# Fitting a nanobody to the strands of ExbD/TolR

The surface this nanobody covers is a stretch of β-strands bordered by loops, with aliphatic, aromatic and charged side chains lying close together. It belongs to the biopolymer transport protein ExbD/TolR from Bacteroidales, and the sequence shown may be just one domain of that protein.

Target sequence: MLLPQGKQQTSAKPLTRVIIDKDLNFYAGFGNEKEQPLQLAELTTFLQACADKEPEMYVALYADESVPYREIVRILNIANENHFKMVLATRPPEEK

Starting nanobody: QLQLQESGPGLVKPSETLSLTCTVSGGSSTFFAAELGWIRQPPGKGLEQIGHIDSFGNTYYEPSLENRVTISVDTSKNQFSLKLSSVTAADTAVYYCARRDLLRKSDHRGQGTLVTVSS

Backbone model:
């Protein structure tokens, strides 16, 4: 249920970002904090710390288009196994 | 190549609302994997962050400004906007719009527009 207000109100939003660049480097950030590099092995610990701060968080996964699909699935499975709500951000369709 | 262009009135009266628009051109994915924001530089001072909005609509506003600032997006026009209410002379500054690309780790900034708050 949304209440009328003078400022823009939005529905549920990601509070945490995970980024995979074209070289398969990982970065993550919580809230308005700038993303910092991390190793894949550190991902679960980082996300759990974010969830402890904001239990209703979900995670936006951004990946370079060149990242192999198997790497995306691996990350989504890690999130599922640890009960993190994770959404893969998708590029809007374009006719090319 | 991506370009950002600020537009809006250069003179605003005290107590009124400063309203600026940033038009993004030269790119195909203005709003995907990006943070769109506003910064300003008051005369003789350094750059100050005002706030930003991401592709999911989440906003961050500097705490000192959050009661007066609204950042919004018009994806149909490839534009995003700043509204800063109840301005005073302290809000006189050069205002820049900016886009941070999260995947490429690159920043783009407009040329800036001077907004003077004066009677």
């Amino acid at each position: 249920m949304l209440l009328p207000q003078g400022k823009q109100q939005t529905s549920a939003k990601p509070l945490t970002r995970v980024i995979i660049d074209k070289d398969l480097n990982f970065y993550a950030g919580f809230g308005n904090e700038k993303e910092q590099p991390l190793q894949l092995a550190e991902l679960t610990t980082f996300l759990q710390a974010c969830a402890d701060k904001e239990p209703e968080m979900y995670v936006a996964l951004y990946a370079d288009e060149s990242v192999p699909y198997r790497e995306i699935v691996r990350i989504l499975n890690i999130a599922n196994e640890n009960h993190f709500k994770m959404v893969l951000a998708t590029r809007p369709p374009e006719e090319k | 190549q991506l370009q950002l262009q600020e537009s809006g009135p250069g003179l605003v009266k005290p107590s009124e609302t400063l309203s600026l628009t940033c038009t993004v051109s030269g790119g195909s994915s203005t709003f995907f994997a990006a943070e769109l924001g506003w910064i300003r530089q008051p005369p003789g001072k350094g750059l100050e962050q005002i706030g930003h909005i991401d592709s999911f609509g989440n906003t961050y506003y500097e705490p000192s400004l959050e009661n007066r600032v609204t950042i919004s997006v018009d994806t149909s026009k490839n534009q995003f906007s700043l509204k800063l209410s109840s301005v005073t002379a302290a809000d006189t500054a050069v205002y820049y719009c900016a886009r941070r690309d999260l995947l490429r780790k690159s920043d783009h900034r407009g040329q800036g527009t001077l907004v003077t708050v004066s009677s």

Every structure and every effect on binding described here is computed rather than measured. Residues are numbered sequentially along each chain, without an antibody numbering scheme. Each round edits the parent sequence, meaning the best binder so far, within its recognition loops CDR1, CDR2 and CDR3.

## Round 1

Does predicted binding go up, go down or stay flat after Leu103 to Tyr? It goes down.

In the binder's CDR3, Leu103 rests against the target's Tyr62, Ala63 and Asp64, where a strand runs into a loop. With tyrosine there, the binder cannot be placed reliably. The long, rigid ring may fit this spot less well than a compact aliphatic side chain. Leucine stays.

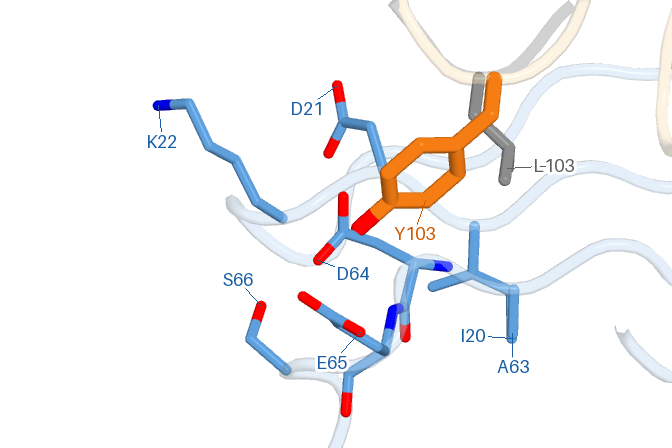
Leu103 to Tyr, overlaid on the parent's pose near target Asp21, Ala63 and Asp64, with the old side chain gray, the new one orange and target residues blue. The close-ups each come from a single predicted structure, whose polar contacts are dashed; the text counts only contacts that most of the models share.

## Round 2

If the binder carried Leu103 to Ile, would its modelled binding get stronger? Yes, it would.

Isoleucine meets the same target residues, Tyr62, Ala63 and Asp64, while the binder's pose shifts. It matches leucine in size but branches closer to the backbone, so the gain probably comes from shape. Ile103 joins the parent sequence.

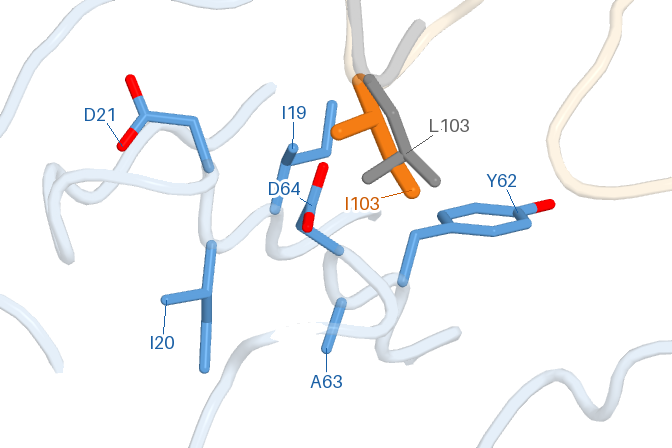
Leu103 to Ile beside target Ile19, Tyr62, Ala63 and Asp64.

## Round 3

Does the variant with Ile103 to Trp and Lys105 to Gly enhance predicted binding? No, it reduces it greatly.

In the parent, Ile103 lies along target Tyr62 to Asp64, and Lys105, also in CDR3, leans on target Tyr27. The variant has no dependable pose. Tryptophan may crowd its site, and glycine leaves nothing to reach the tyrosine, but the two effects cannot be separated. Neither edit is kept.

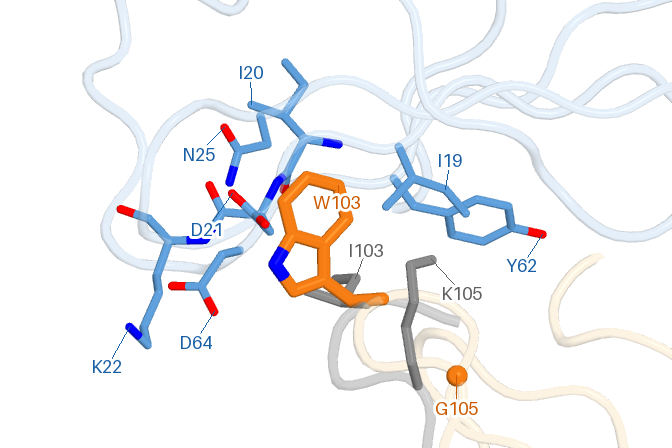
Ile103 to Trp and Lys105 to Gly, overlaid on the parent's pose near target Ile19, Asp21, Tyr62 and Asp64.

## Round 4

What happens to computed binding with Ser29 to Arg and Ser55 to Met? It gets much weaker.

The binder's Ser29, in CDR1, only grazes target Arg91, and its Ser55, in CDR2, just brushes target Tyr62. With both enlarged, the binder's placement becomes uncertain. Repulsion between the arginines or crowding by methionine could be responsible. Both serines remain.

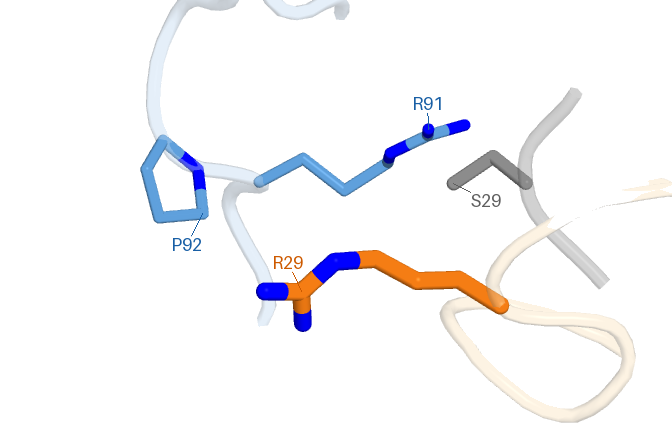
Ser29 to Arg beside target Arg91 and Pro92.

## Round 5

Do Leu102 to Phe and Lys105 to Arg make the nanobody bind better? Yes, predicted binding goes up.

The binder's Leu102 touches target Tyr62, whereas phenylalanine also reaches target Arg17 and Ile19. Arginine lies against target Tyr27, as lysine does. As the pose adjusts, binder Phe56 meets target Pro14, binder Arg100 meets target Lys34, and the binder's Glu35 no longer sits near the target's like-charged Glu35.

Wider coverage and less repulsion may both help, though neither edit can take the credit alone. Both enter the parent sequence.

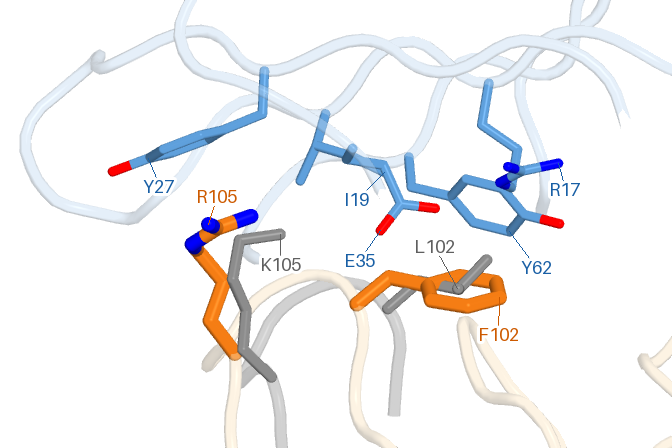
Leu102 to Phe and Lys105 to Arg with target Arg17, Ile19, Tyr27 and Tyr62.

## Round 6

Does Arg100 to Glu compromise predicted binding relative to the parent sequence? Yes, severely.

Arg100, in CDR3, forms a salt bridge with target Glu35 and touches target Lys34, although it lies near the target's positive Arg17. Glutamate pairs with Lys34 instead, in a shifted pose that brings binder Phe102 against target Glu35. It also puts a negative charge beside that same Glu35, which plausibly outweighs the new pairing. Arginine stays.

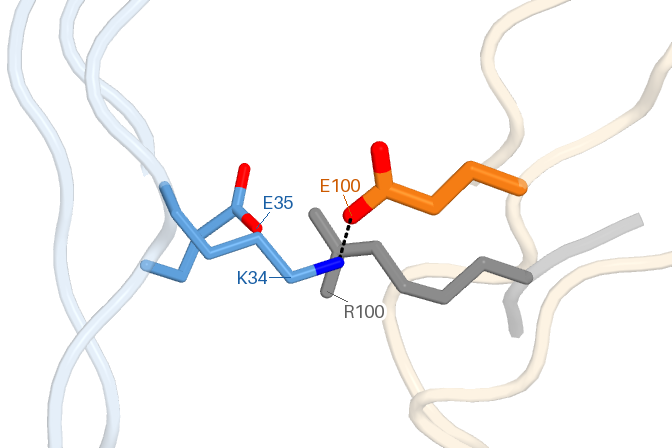
Arg100 to Glu beside target Lys34 and Glu35.

## Round 7

Is modelled binding up, down or flat after Arg105 to Phe? It is far down.

The binder's Arg105 lies against target Tyr27. Phenylalanine could in principle stack on that ring, yet no trustworthy pose emerges. This suggests that the site values a positive charge or a flexible reach, both of which phenylalanine lacks. The edit is dropped.

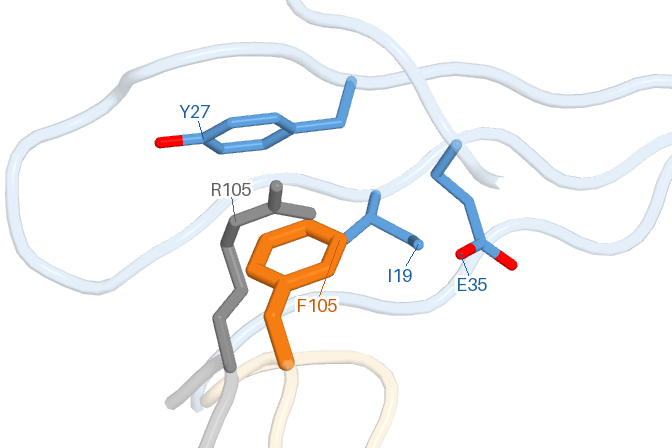
Arg105 to Phe near target Ile19, Tyr27 and Glu35.

## Round 8

If the binder carried Ile103 to Met, would it be expected to bind more strongly? No, predicted binding would weaken sharply.

Methionine keeps isoleucine's contacts with target Ile19, Tyr62, Ala63 and Asp64, and adds Asp21. The binder moves, however. Its Asn58 gains a hydrogen bond to target Tyr58, but its Ser29 loses one to target Arg91, and contacts with target Pro14 and Lys34 disappear. A flexible chain may seat CDR3 less firmly than isoleucine, which is retained.

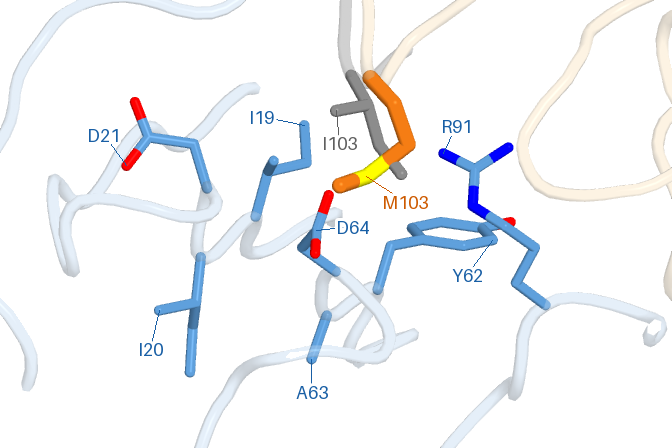
Ile103 to Met, with the parent overlaid on the new pose, among target Ile19, Asp21, Tyr62 and Asp64.

## Round 9

Does the Arg105 to Tyr variant enhance computed binding? No, it reduces it by a wide margin.

Arginine's contact with target Tyr27 gives way to a complex with no reliable arrangement. Tyrosine offers a hydroxyl that phenylalanine lacks, but a polar tip on a neutral ring apparently cannot replace arginine either. The parent sequence is unchanged.

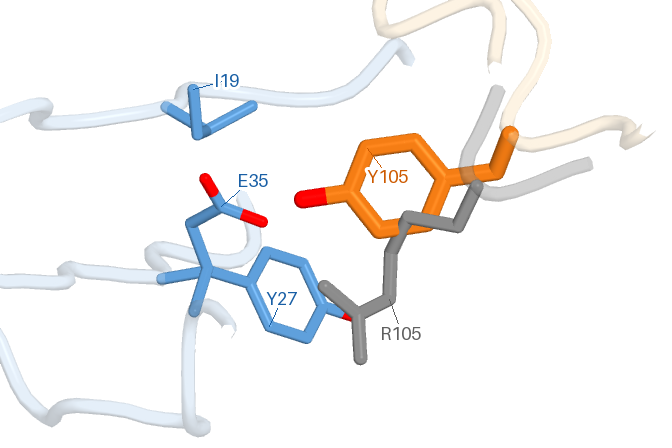
Arg105 to Tyr, overlaid on the parent's pose near target Ile19, Tyr27 and Glu35.

## Round 10

What happens to predicted binding if we go with Phe102 to Ile? It improves.

Isoleucine keeps phenylalanine's contacts with target Ile19 and Tyr62 and gives up target Arg17. The binder resettles, so that its Phe56 reaches target Leu88, while its Asn58 touches target Ala12 and hydrogen-bonds to target Tyr58. Binder Phe32, Phe56 and Tyr60 let go of target Ala89, Pro14 and Asn32, respectively.

The smaller side chain may cover the hydrophobic patch well enough while allowing CDR2 a better seat. Ile102 is carried forward.

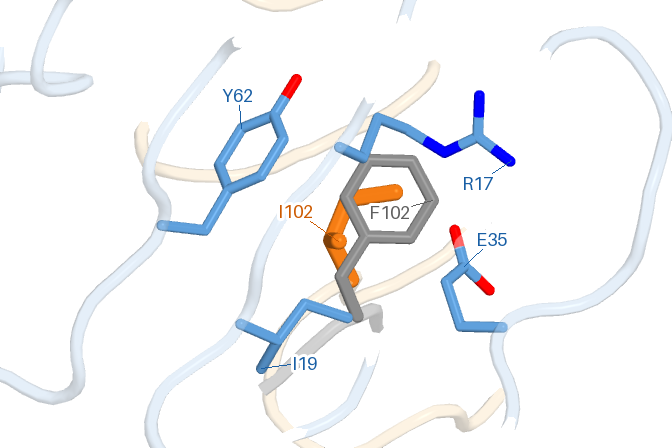
Phe102 to Ile with target Arg17, Ile19, Glu35 and Tyr62.

## Round 11

Does Arg105 to His make the nanobody bind better? No, it is predicted to bind much worse.

In the current parent, Arg105 both lies against target Tyr27 and hydrogen-bonds to it. The shorter, mostly neutral histidine keeps the contact without the bond. In the altered pose, the binder regains some contact with target Ala89 and Tyr62, but its Phe56 leaves target Leu88 and its Asn58 leaves target Ala12 and Tyr58. The Glu35 side chains of both proteins also draw close again, which may add to the cost. Arginine stays.

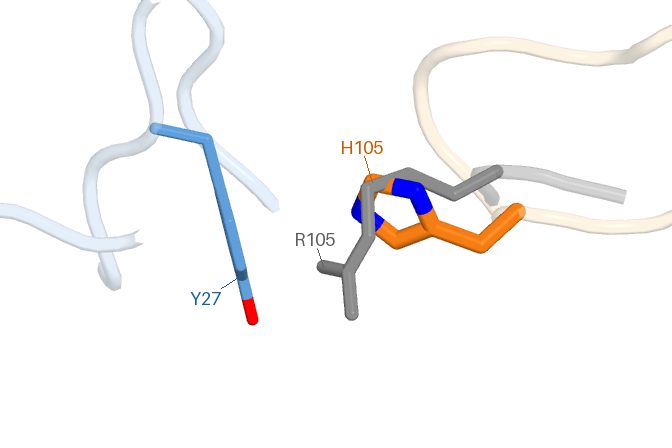
Arg105 to His beside target Tyr27.

## Round 12

Does Arg100 to Lys compromise modelled binding relative to the parent sequence? Yes, heavily.

Lysine preserves the salt bridge to target Glu35 and avoids arginine's closeness to target Arg17, while a shift in pose brings binder Phe32 onto target Ala89. These contacts do not explain the loss. Arginine's broad, flat guanidinium group may matter beyond its charge, and it stays in place.

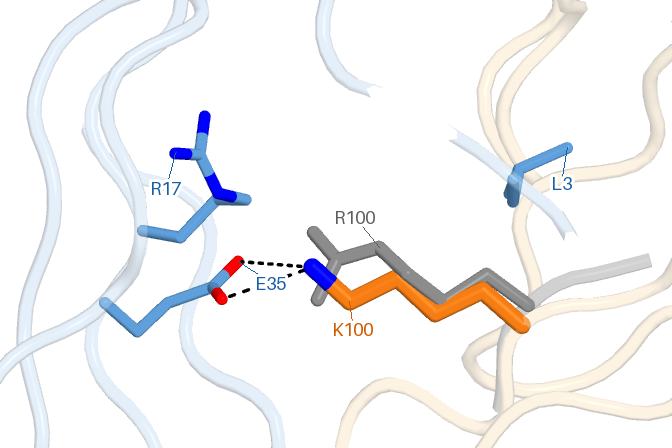
Arg100 to Lys with target Leu3, Arg17 and Glu35.

## Round 13

Does predicted binding rise, fall or hold after Ile102 to His and Ile103 to Tyr? It falls steeply.

Both binder isoleucines touch target Ile19 and Tyr62, and Ile103 extends to target Asp21, Ala63 and Asp64. With more polar rings in their place, no convincing pose is found. Tyrosine at 103 is already unfavorable in round 1, so histidine's share is unknown. Both edits are discarded.

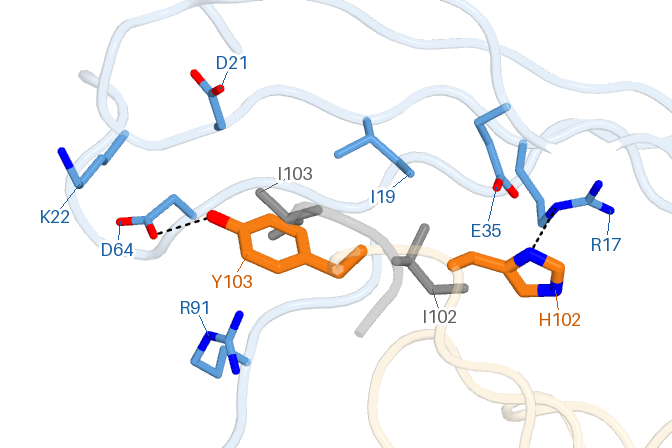
Ile102 to His and Ile103 to Tyr near target Arg17, Ile19, Asp21 and Asp64.

## Round 14

If the binder carried Ser55 to Phe, would its computed binding strengthen? No, it would become far weaker.

Serine makes only glancing contact with target Tyr62. Phenylalanine reaches target Ala89, but the pose changes, and binder Ser29, Tyr61 and Ile103 lose their links to target Arg91, Gln9 and Ile19, respectively. The added bulk seems to lever the binder away from other parts of the site. Serine is kept.

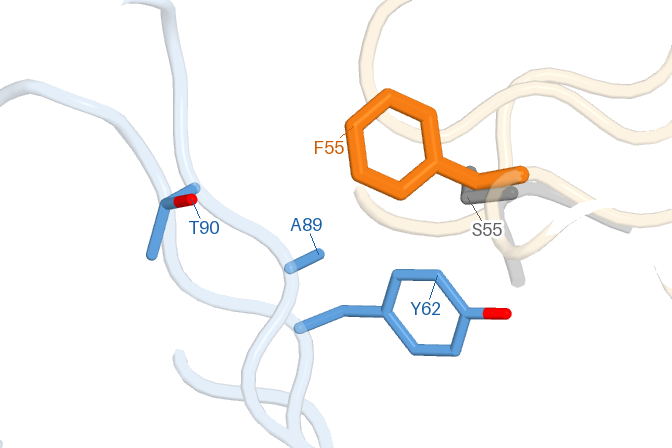
Ser55 to Phe beside target Tyr62, Ala89 and Thr90.

## Round 15

Does the Arg105 to Val variant enhance predicted binding? No, it reduces it drastically.

The edit removes the side chain that lies along target Tyr27 and hydrogen-bonds to it, and the resulting pose is too uncertain to read. Valine is probably too short for this role, and its side chain cannot donate a hydrogen bond. The parent sequence stands.

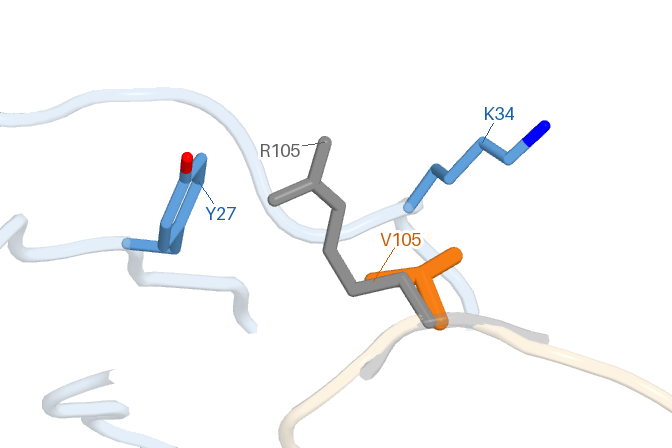
Arg105 to Val, overlaid on the parent's pose near target Tyr27 and Lys34.

## Round 16

What happens to modelled binding with Ser29 to Lys? It gets much weaker.

Serine hydrogen-bonds to target Arg91. Lysine forms a salt bridge with target Glu94 but brings its positive charge close to Arg91. The shifted binder picks up contacts at target Pro92 and Asn32, while CDR2 loses others at target Leu88 and Ala12, including the backbone hydrogen bond from binder Thr59 to Ala12. The salt bridge apparently cannot repay these costs, and serine stays.

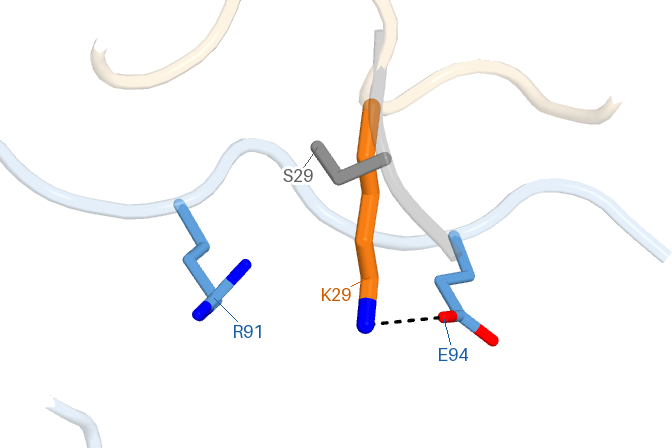
Ser29 to Lys with target Arg91 and Glu94.

## Round 17

Do Ser29 to Ala and Phe31 to Leu make the nanobody bind better? No, it is predicted to bind worse.

Alanine lacks the hydroxyl that bonds to target Arg91 and finds no lasting contact. Leucine only skims target Pro92, on which phenylalanine rests. Farther away, binder Ile103 loses touch with target Ile19 and Asp21. Either CDR1 edit could account for the decline, and neither is kept.

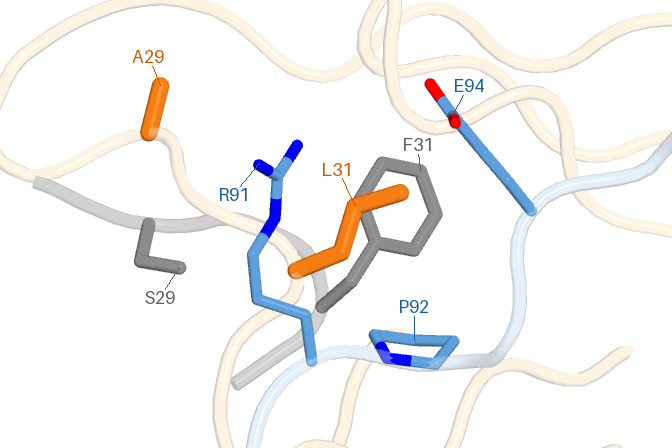
Ser29 to Ala and Phe31 to Leu near target Arg91, Pro92 and Glu94.

## Round 18

Do Ile102 to Trp and Arg105 to Asp compromise predicted binding relative to the parent sequence? Yes, badly.

The parent's Ile102 covers target Ile19 and Tyr62, and its Arg105 holds target Tyr27. The variant cannot be positioned with any certainty. Tryptophan may be too large, and aspartate both shortens the side chain and reverses its charge, so the cause could lie with either. Both are set aside.

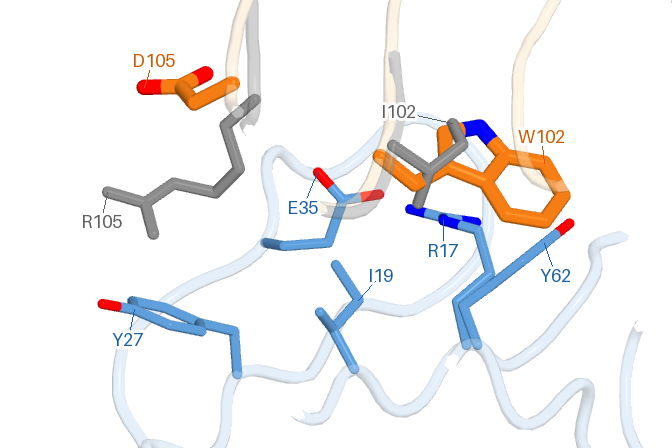
Ile102 to Trp and Arg105 to Asp, overlaid on the parent's pose near target Ile19, Tyr27, Glu35 and Tyr62.

## Round 19

Is computed binding up, down or flat after Ser29 to Asp? It is down by a large amount.

Aspartate turns serine's hydrogen bond with target Arg91 into a salt bridge, which looks attractive locally. Yet the binder shifts: its Tyr60 gains contact with target Asn32, while its Asn58, Thr59 and Tyr60 all release target Ala12. As with lysine, a charge here seems to disturb CDR2 from a distance. Serine remains.

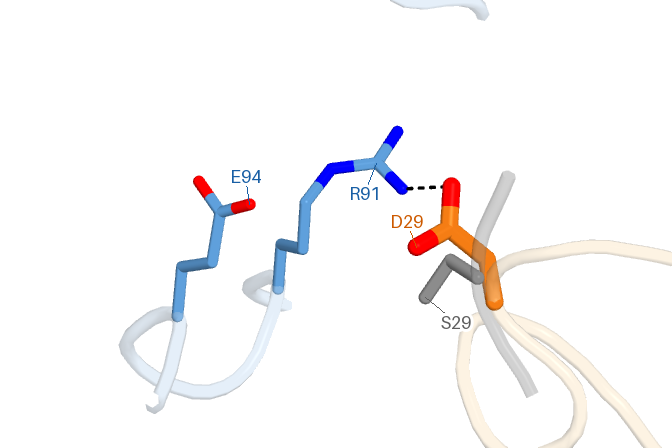
Ser29 to Asp beside target Arg91 and Glu94.

## What this target wants from a binder

The best design is the parent sequence from round 10, whose predicted binding is far better than that of the starting nanobody and whose interface is modelled with confidence. Relative to the start, it carries Leu102 to Ile, Leu103 to Ile and Lys105 to Arg.

Final sequence: QLQLQESGPGLVKPSETLSLTCTVSGGSSTFFAAELGWIRQPPGKGLEQIGHIDSFGNTYYEPSLENRVTISVDTSKNQFSLKLSSVTAADTAVYYCARRDIIRRSDHRGQGTLVTVSS

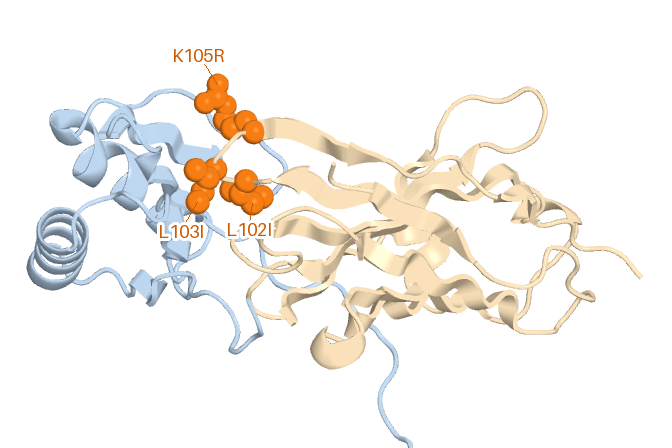
The final complex, with the target pale blue, the binder pale orange and the side chains that differ from the start as orange spheres.

In CDR3, the predictions favor compact, branched hydrophobic side chains over target Ile19 and Tyr62. Isoleucine outperforms phenylalanine at binder position 102, and both leucine and methionine at 103, where every variant with an aromatic ring fares poorly. On either side they favor arginine: at 100 for a salt bridge to target Glu35, and at 105 for contact and a hydrogen bond with target Tyr27. Even lysine is a poor substitute at 100, as are rings and valine at 105.

In CDR1 and CDR2, the predictions favor small, neutral serines at 29, beside target Arg91, and at 55, near target Tyr62. Aromatic residues broaden the modelled interface, with binder Phe31 on target Pro92, binder Phe32 against target Glu65, Thr90 and Arg91, and binder Phe56 across target Ala60, Tyr62 and Val87 to Ala89. Binder Asn58 to Tyr61 hold the target loop from Gln9 to Lys13. None of these supporting residues is edited alone, so their value is inferred from their contacts.

Finally, the predictions favor avoiding charge at binder position 29 and bulk at 55. On this surface, a new local contact, even a salt bridge, can come with a shift that costs the binder its hold elsewhere.